# Minibinder recognition of a Uma2 family endonuclease

The target is a Uma2 family endonuclease from Roseburia sp. 1XD42-69, possibly a single domain of the protein.

Target sequence: MYPAPGYQHRIINSNIHTKIKTGLKDSICLVTMENLDFKYHPDVNDDYVCSDIMVICDRKYLKGGTYSGVPKFIAETLSPSSARRDRREKKDIYEAAGVEEYWIVTPHGSLEIYYLQDGRYILEQGYVLQEDKEDEDYKSFLRISRYM

Starting binder sequence: SEEAAERFERDEFRLIVYALLRFFIRSENYKAAKETFEELKEIQEKYPMPDFEKAFKRVERNYERLKKKAEEEAQ

Structure prediction before any mutation:
Amino acid sequence: MYPAPGYQHRIINSNIHTKIKTGLKDSICLVTMENLDFKYHPDVNDDYVCSDIMVICDRKYLKGGTYSGVPKFIAETLSPSSARRDRREKKDIYEAAGVEEYWIVTPHGSLEIYYLQDGRYILEQGYVLQEDKEDEDYKSFLRISRYM
Amino acid sequence: SEEAAERFERDEFRLIVYALLRFFIRSENYKAAKETFEELKEIQEKYPMPDFEKAFKRVERNYERLKKKAEEEAQ
Repeated sequence: MYPAPGYQHRIINSNIHTKIKTGLKDSICLVTMENLDFKYHPDVNDDYVCSDIMVICDRKYLKGGTYSGVPKFIAETLSPSSARRDRREKKDIYEAAGVEEYWIVTPHGSLEIYYLQDGRYILEQGYVLQEDKEDEDYKSFLRISRYM
Repeated sequence: SEEAAERFERDEFRLIVYALLRFFIRSENYKAAKETFEELKEIQEKYPMPDFEKAFKRVERNYERLKKKAEEEAQ
């Protein structure tokens, strides 16, 4: 049974977190969900972001509710209404910090997977789910694309 | 409609499972990759999606390479 549409982004985050946590149970890496500030310029200022999901493999940089190392992986579920500005700003932050893999998830919209190559994010895989608005039988379809 | 919403949610979940499978393969985490691949395979068998078939076949090949590597290391 699928949950009501209003809870999809929480279900998405919970599924991602749970599966990664299970897969990392014998690893030095851990996965976090909310309530951890990522300080991305630790030698320069106190700027931080709160990422939805982070995978951290160098625990020595965890201190007092903040993390000042480089996460190996970040996933974000972003609302469509603020997605463009937040998407660009956060993408630039994670790219410059050296985060190897970054996911942007927009509920009912898209999943984008970025991989860091030579200091630049390359869109490794993108999915856009579309509904046919002109048909009373709404259908979603999946398109797999690579952006260059 | 509720059927369209259920299809959309199922397709979204398929994408998440696929992305997690790629994550575990890139991490060389065979145990997690195996569980995730079996879940994705069941979705593909029960709810075929032609537009996804090429992606599924590619990730299956990558998973099989990881599986062979893990089996060789166990010997």

All structures and effects of substitution described here are computed, not measured.

## 1. R26I + F52I

The starting design is the first template. Its Arg26, in helix 1, rests against target Tyr115, and its Phe52, in helix 3, against target Ile144. With R26I + F52I, predicted affinity falls sharply. No reliable binding mode emerges. The shorter isoleucines may fail to reach these partners, though either substitution could be responsible.

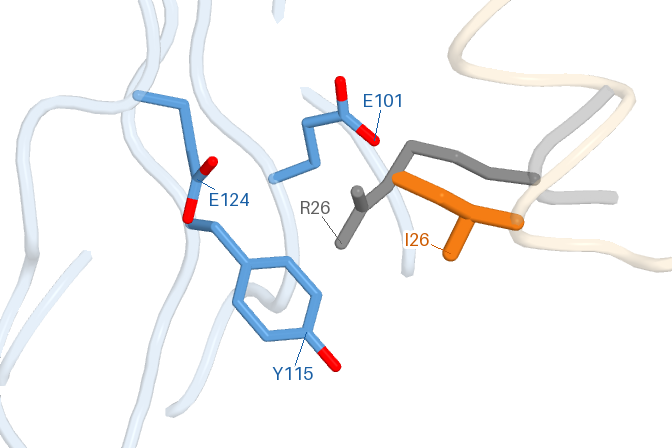
R26I near target Glu101, Tyr115 and Glu124, with the old side chain in gray, the new one in orange and target residues in blue. Each close-up shows one of several predicted models, with close polar atoms joined by dashes; the text follows the consensus of the predictions, so the two can differ.

## 2. D11F + A55K

Binder Asp11, in helix 1, grazes target Leu129, while Ala55, in helix 3, grazes target Ile144. This candidate is predicted to bind more loosely than the template, and its placement is uncertain. Both substitutions add bulk where there may be little room.

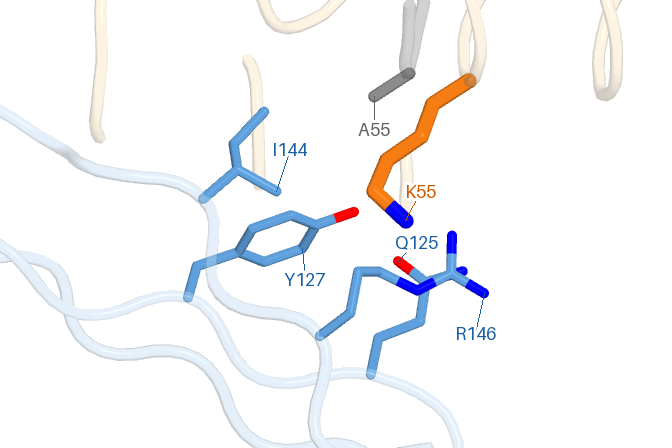
A55K near target Gln125, Tyr127, Ile144 and Arg146.

## 3. L15A

Binder Leu15 projects from helix 1 onto a hydrophobic patch formed by target Leu111, Tyr127 and Leu129. L15A makes for a much worse predicted binder, with no dependable docked structure. Alanine's methyl group probably leaves the patch uncovered.

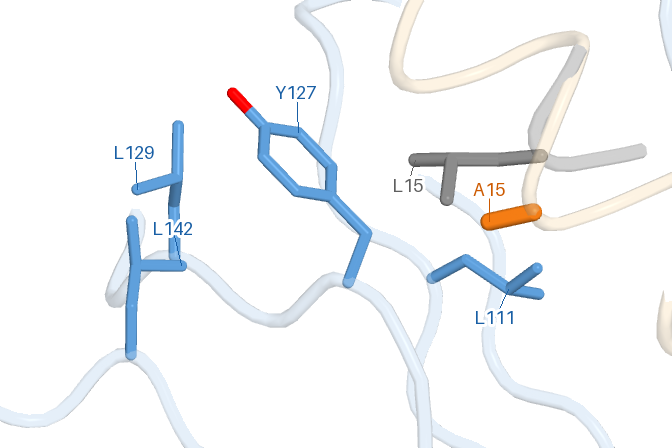
L15A with target Leu111, Tyr127, Leu129 and Leu142.

## 4. D11A

This substitution removes the carboxylate of binder Asp11, which makes only glancing contact with target Leu129. The computed effect is essentially affinity-neutral. Ala11 settles against Leu129, suggesting that the charge is dispensable and the added packing worth little. The template is unchanged.

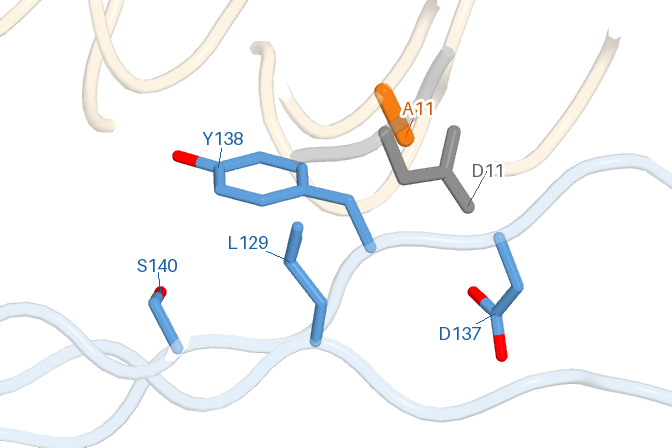
D11A with target Leu129, Asp137, Tyr138 and Ser140.

## 5. L15R

Arginine replaces binder Leu15 over target Leu111, Tyr127 and Leu129. When L15R is modeled, the complex is destabilized and lacks a well-defined arrangement. Burying a charge here is probably costly. Together with L15A, this suggests that the site needs both bulk and nonpolar character.

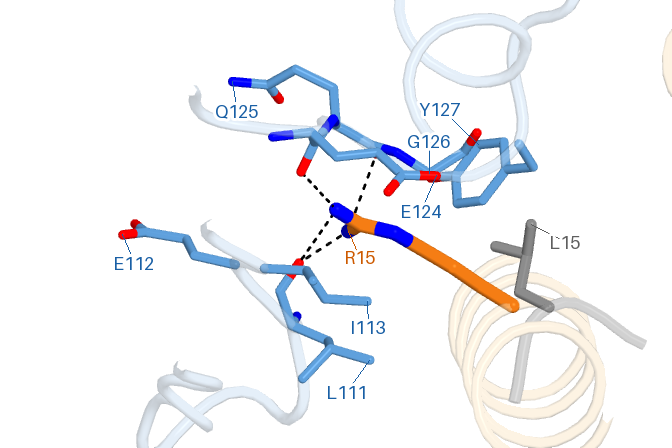
L15R near target Leu111, Ile113, Glu124 and Tyr127.

## 6. E12D + Y18F

In helix 1, binder Glu12 lies against target Ile12, and Tyr18 both packs and hydrogen-bonds with target Tyr127. With E12D + Y18F, predicted affinity stays about where it was.

Asp12 hydrogen-bonds to the backbone of target His108 and Gly109, and Phe18 keeps the ring contact without the hydrogen bond. Binder Glu9 gains a hydrogen bond to target Tyr7, while Leu15 loses target Leu129. Gains and losses may cancel, and neither substitution is kept.

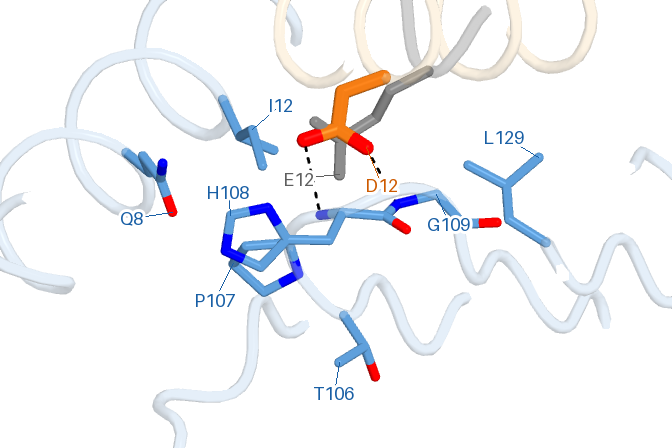
E12D with target Ile12, His108 and Gly109.

## 7. F8H + F23L

Toward opposite ends of helix 1, binder Phe8 covers target His108 and Leu129, and Phe23 meets target Phe73. The candidate is predicted to bind far more loosely and cannot be placed with confidence. Histidine is more polar and leucine offers no aromatic face, so either end could lose its anchor.

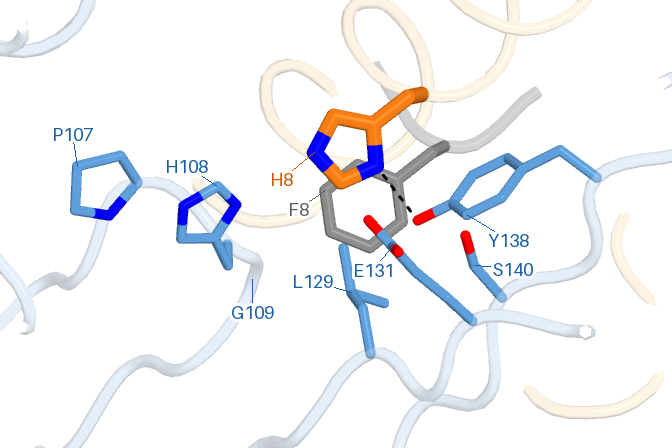
F8H near target His108, Gly109 and Leu129.

## 8. R10F + R26N

Binder Arg10, in helix 1, has no consistent partner, whereas Arg26 lies along target Tyr115. The pair makes for a worse predicted binder whose orientation is unresolved. Asparagine, like isoleucine earlier, lacks arginine's reach and charge. That may matter, but both replacements of Arg26 come with a second substitution.

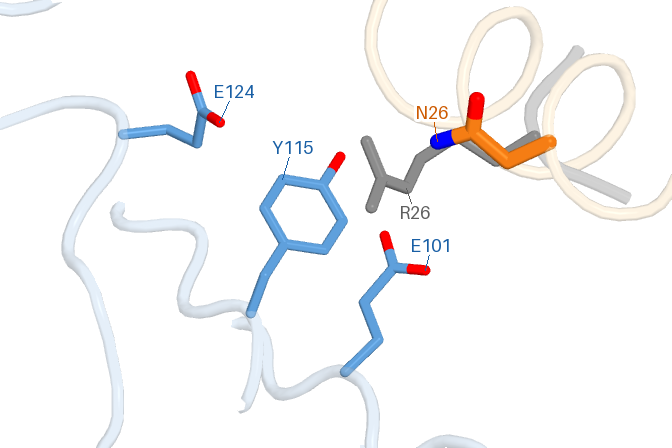
R26N near target Glu101, Tyr115 and Glu124.

## 9. R22K + F24N

In helix 1, binder Arg22 forms a salt bridge with target Glu124 and a hydrogen bond with Gln125. Binder Phe24 lies over target Gly23. The substitutions are computed to be strongly affinity-reducing, and no trustworthy complex results. Lysine keeps the charge but not arginine's hydrogen-bonding geometry, while asparagine gives up a broad nonpolar surface. Either loss could account for the result.

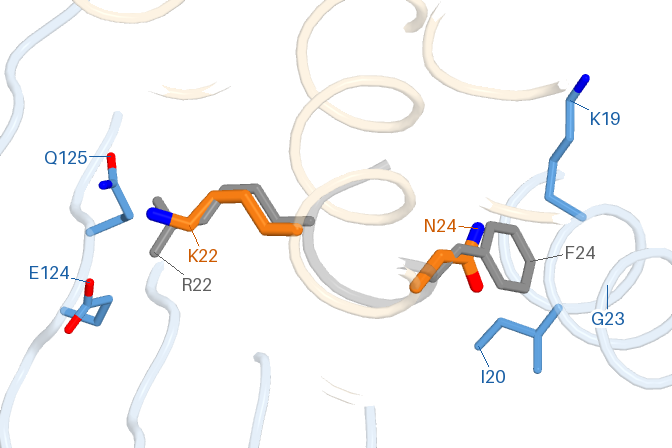
R22K + F24N with target Lys19, Ile20, Gly23, Glu124 and Gln125.

## 10. E3T + M49F

Binder Glu3, near the amino terminus, makes no lasting target contact, and Met49, in the loop before helix 3, just brushes target Leu142. When E3T + M49F is modeled, the complex is stabilized.

Thr3 remains clear of the target, while Phe49 packs against target Phe141 and Leu142. Binder Arg7 also reaches target Lys139, although Leu15 and Ile16 lose some packing. The new ring is a plausible source of the gain, but it is not tested alone. This candidate becomes the template.

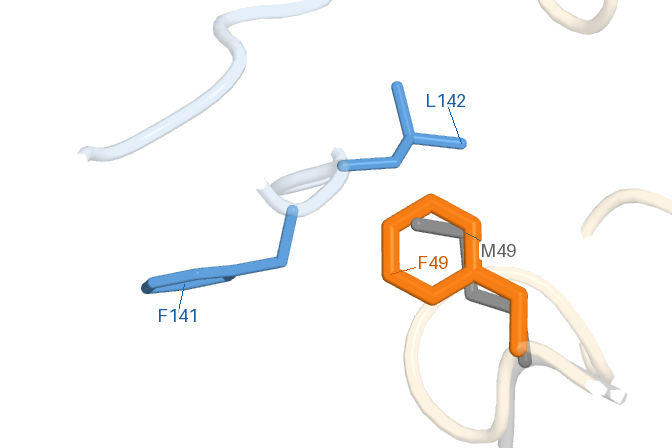
M49F with target Phe141 and Leu142.

## 11. A19F + A32L

Binder Ala19, in helix 1, sits against target Trp103, and Ala32, in helix 2, against target Gly23. With A19F + A32L, predicted affinity drops steeply and no convincing fit is found. An alanine that already touches the target leaves little spare space, so one or both larger side chains probably prevent close approach.

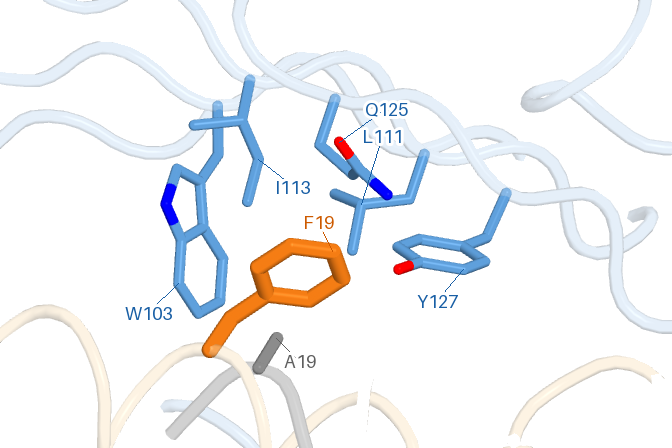
A19F near target Trp103, Leu111, Ile113 and Tyr127.

## 12. F49K

Lysine replaces the binder's loop residue Phe49, which contacts target Phe141 and Leu142. This candidate is expected to bind more loosely than the template. Lys49 still touches both residues, but a flexible, charged chain likely complements them less well than a ring. Elsewhere, binder Phe13 loses target Asn15 and Tyr18 gains target Gln125.

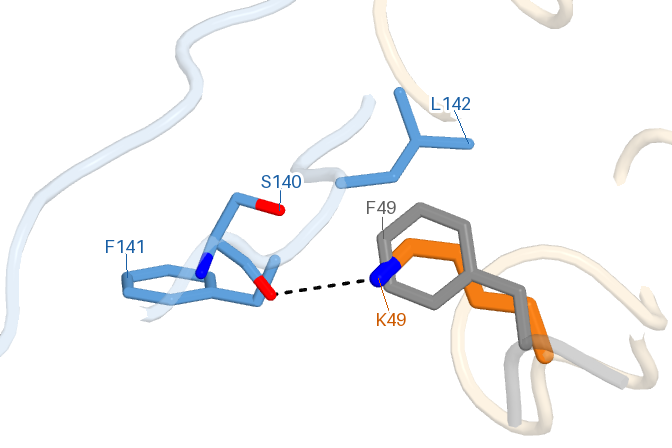
F49K with target Ser140, Phe141 and Leu142.

## 13. L20M + N29D

Binder Leu20, in helix 1, packs among target Ile16, Lys19, Ile20 and Trp103. In the following loop, Asn29 hydrogen-bonds to the backbone of target Gly23. The pair makes for a far worse predicted binder with no settled position. Aspartate cannot donate a hydrogen bond to a backbone carbonyl as asparagine can, and the longer methionine may fit poorly. Their effects cannot be separated.

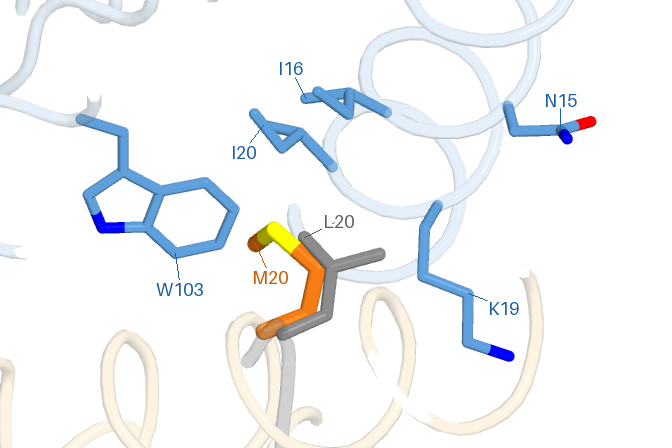
L20M near target Ile16, Lys19, Ile20 and Trp103.

## 14. F49Y

This substitution adds a hydroxyl to binder Phe49, beside target Phe141 and Leu142. Its predicted effect is affinity-reducing. Tyr49 keeps the packing and hydrogen-bonds to the backbone of target Ser140, Phe141 and Leu142, while binder Asp11 loses target Leu129. The new bonds may not repay the cost of stripping water from the hydroxyl. As with lysine, a polar group seems unwelcome here.

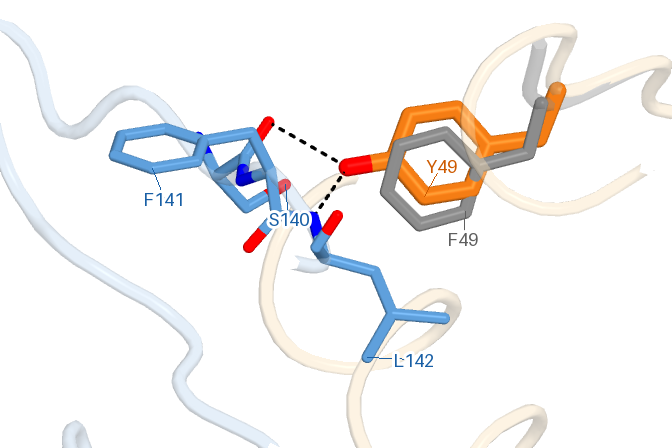
F49Y with target Ser140, Phe141 and Leu142.

## 15. R7W + I16D

In helix 1, binder Arg7 leans on target Lys139, and binder Ile16 meets the target's own Ile16. When R7W + I16D is modeled, the complex is greatly destabilized and its geometry becomes uncertain. A carboxylate facing a hydrophobic residue is a likely liability, although the bulky tryptophan may contribute.

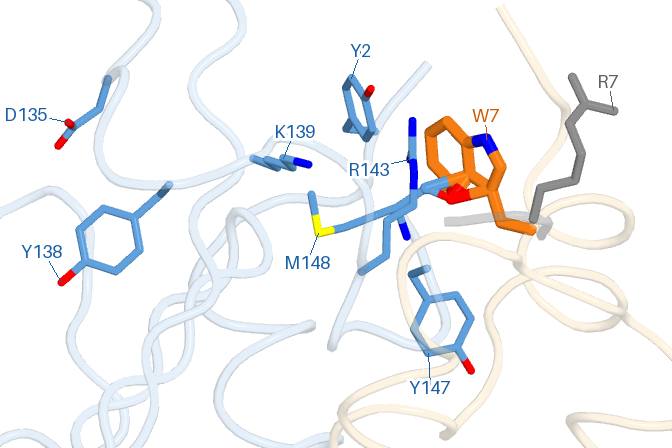
R7W near target Tyr138, Lys139 and Arg143.

## 16. E12Q + F13Y

Binder Glu12 touches target Ile12, and its helix 1 neighbor Phe13 lies against target Asn15 and Lys19. With E12Q + F13Y, predicted affinity rises.

Gln12 hydrogen-bonds to the backbone of target Thr106 and Pro107, and Tyr13 keeps its packing while hydrogen-bonding to target Lys19. Binder Phe8 gains target Gly109, Asp11 and Phe49 reach target Ser140, and Arg7 leaves target Lys139. A neutral amide may suit backbone carbonyls better than an acid does, but the credit could belong to either substitution. Both enter the template.

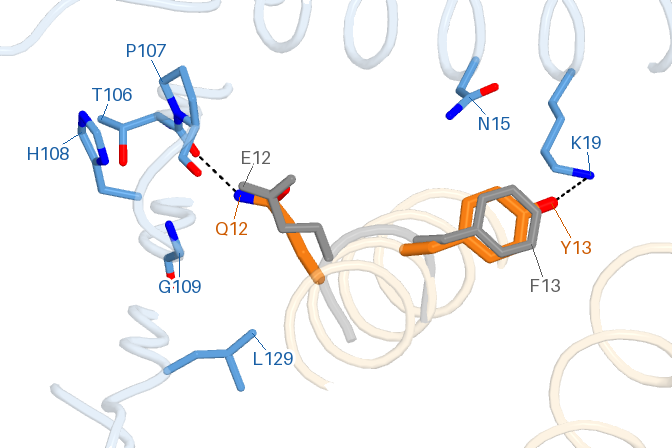
E12Q + F13Y with target Asn15, Lys19, Thr106 and Pro107.

## 17. L20A

Alanine replaces binder Leu20, which is surrounded by target Ile16, Lys19, Ile20 and Trp103. The candidate is predicted to bind more tightly.

Ala20 only skims the target, but binder Ile16 now reaches target Asn15 and Phe24 reaches target Leu24, while Asp11 loses target Ser140. Leucine may have been too large to let the helix seat fully, which would also fit the earlier result with methionine. L20A joins the template.

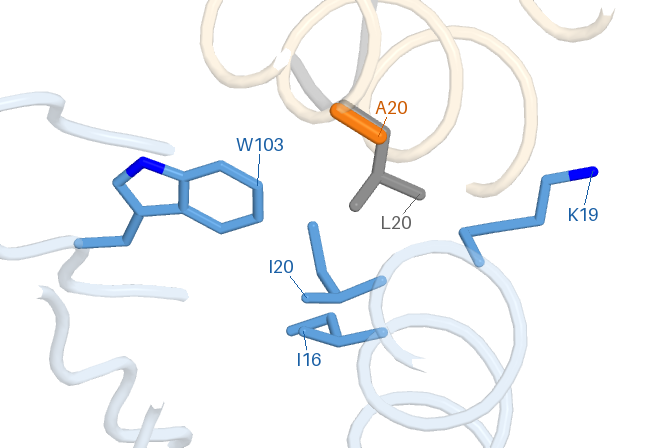
L20A with target Ile16, Lys19, Ile20 and Trp103.

## 18. Y13D + A19G

Binder Tyr13 rests on target Asn15 and Lys19, and Ala19 on target Trp103. Y13D + A19G makes for a worse predicted binder. Asp13 has no steady partner, and Gly19 only grazes target Trp103, Leu111 and Ile113. New contacts from binder Tyr18 and Ala55 apparently do not compensate for the lost packing. Glycine may also loosen the helix.

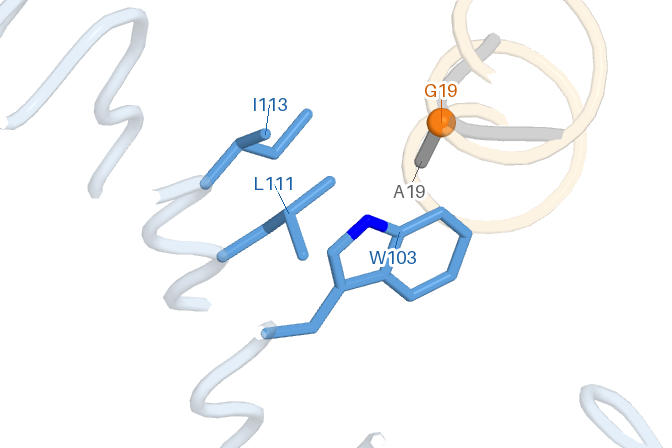
A19G with target Trp103, Leu111 and Ile113.

## 19. F24Y + E35K

Binder Phe24 covers target Ile20, Gly23 and Leu24, while Glu35, in helix 2, lies just within reach of target Lys25. The pair is computed to be affinity-reducing. Tyr24 keeps the packing and hydrogen-bonds to the target backbone, but Lys35 brings a positive charge close to Lys25. Repulsion, burial of the hydroxyl, or both may be responsible. The template stands.

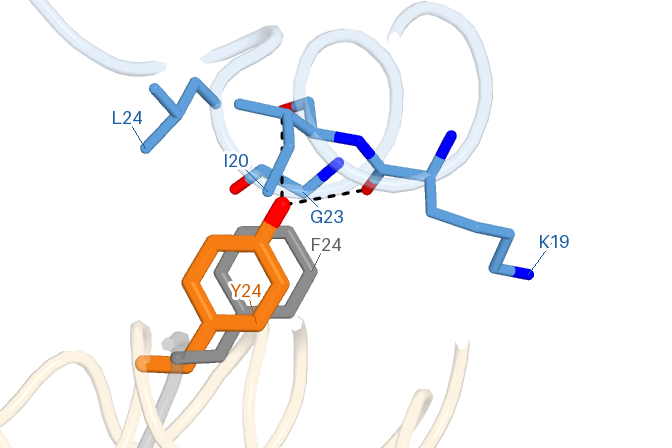
F24Y with target Lys19, Ile20, Gly23 and Leu24.

## What the target asks of a binder

The best design is candidate 17, which carries E3T + E12Q + F13Y + L20A + M49F. It is predicted to bind far better than the starting design, with a confidently modeled interface.

Final binder sequence: SETAAERFERDQYRLIVYAALRFFIRSENYKAAKETFEELKEIQEKYPFPDFEKAFKRVERNYERLKKKAEEEAQ

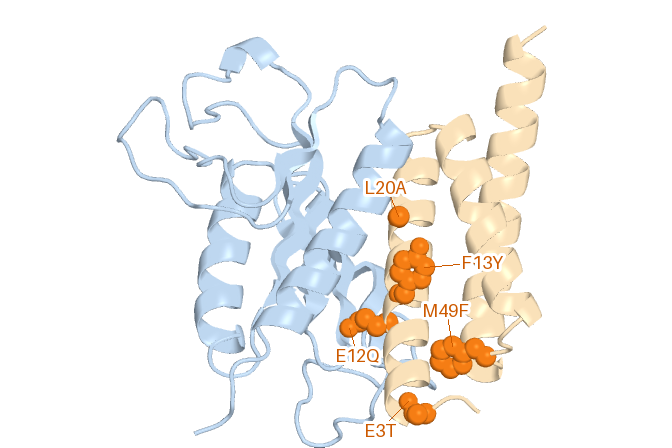
The final complex, with the target in pale blue, the binder in pale orange and side chains that differ from the start as orange spheres.

The predictions favor an interface carried by binder helix 1. Leu15 has the most direct support, needing a sizable nonpolar side chain against target Tyr127 and Leu129. Outside that helix, position 49 favors phenylalanine over lysine or tyrosine beside target Phe141. Paired substitutions give less direct support to Phe8 near target His108, Ile16 against the target's Ile16, Phe23 against target Phe73 and Phe24 over target Gly23.

Small residues are favored where the surfaces approach closely. Alanine outperforms leucine at binder position 20, and paired changes suggest keeping it at 19 and 32.

Polar groups in the favored design have specific partners. Binder Gln12 and Asn29 bond to the target backbone, Arg22 and Arg26 pair with target Glu124 and Glu101, and Glu39 pairs with target Lys19. Binder Tyr13 lies along target Asn15 and Lys19, and Tyr18 against target Tyr127.

The predictions argue against charges on the hydrophobic patches, extra bulk at close contacts and, more tentatively, added positive charge near target Lys25. They also caution against adding hydrogen bonds for their own sake, since at this surface a better fit can come from a smaller side chain.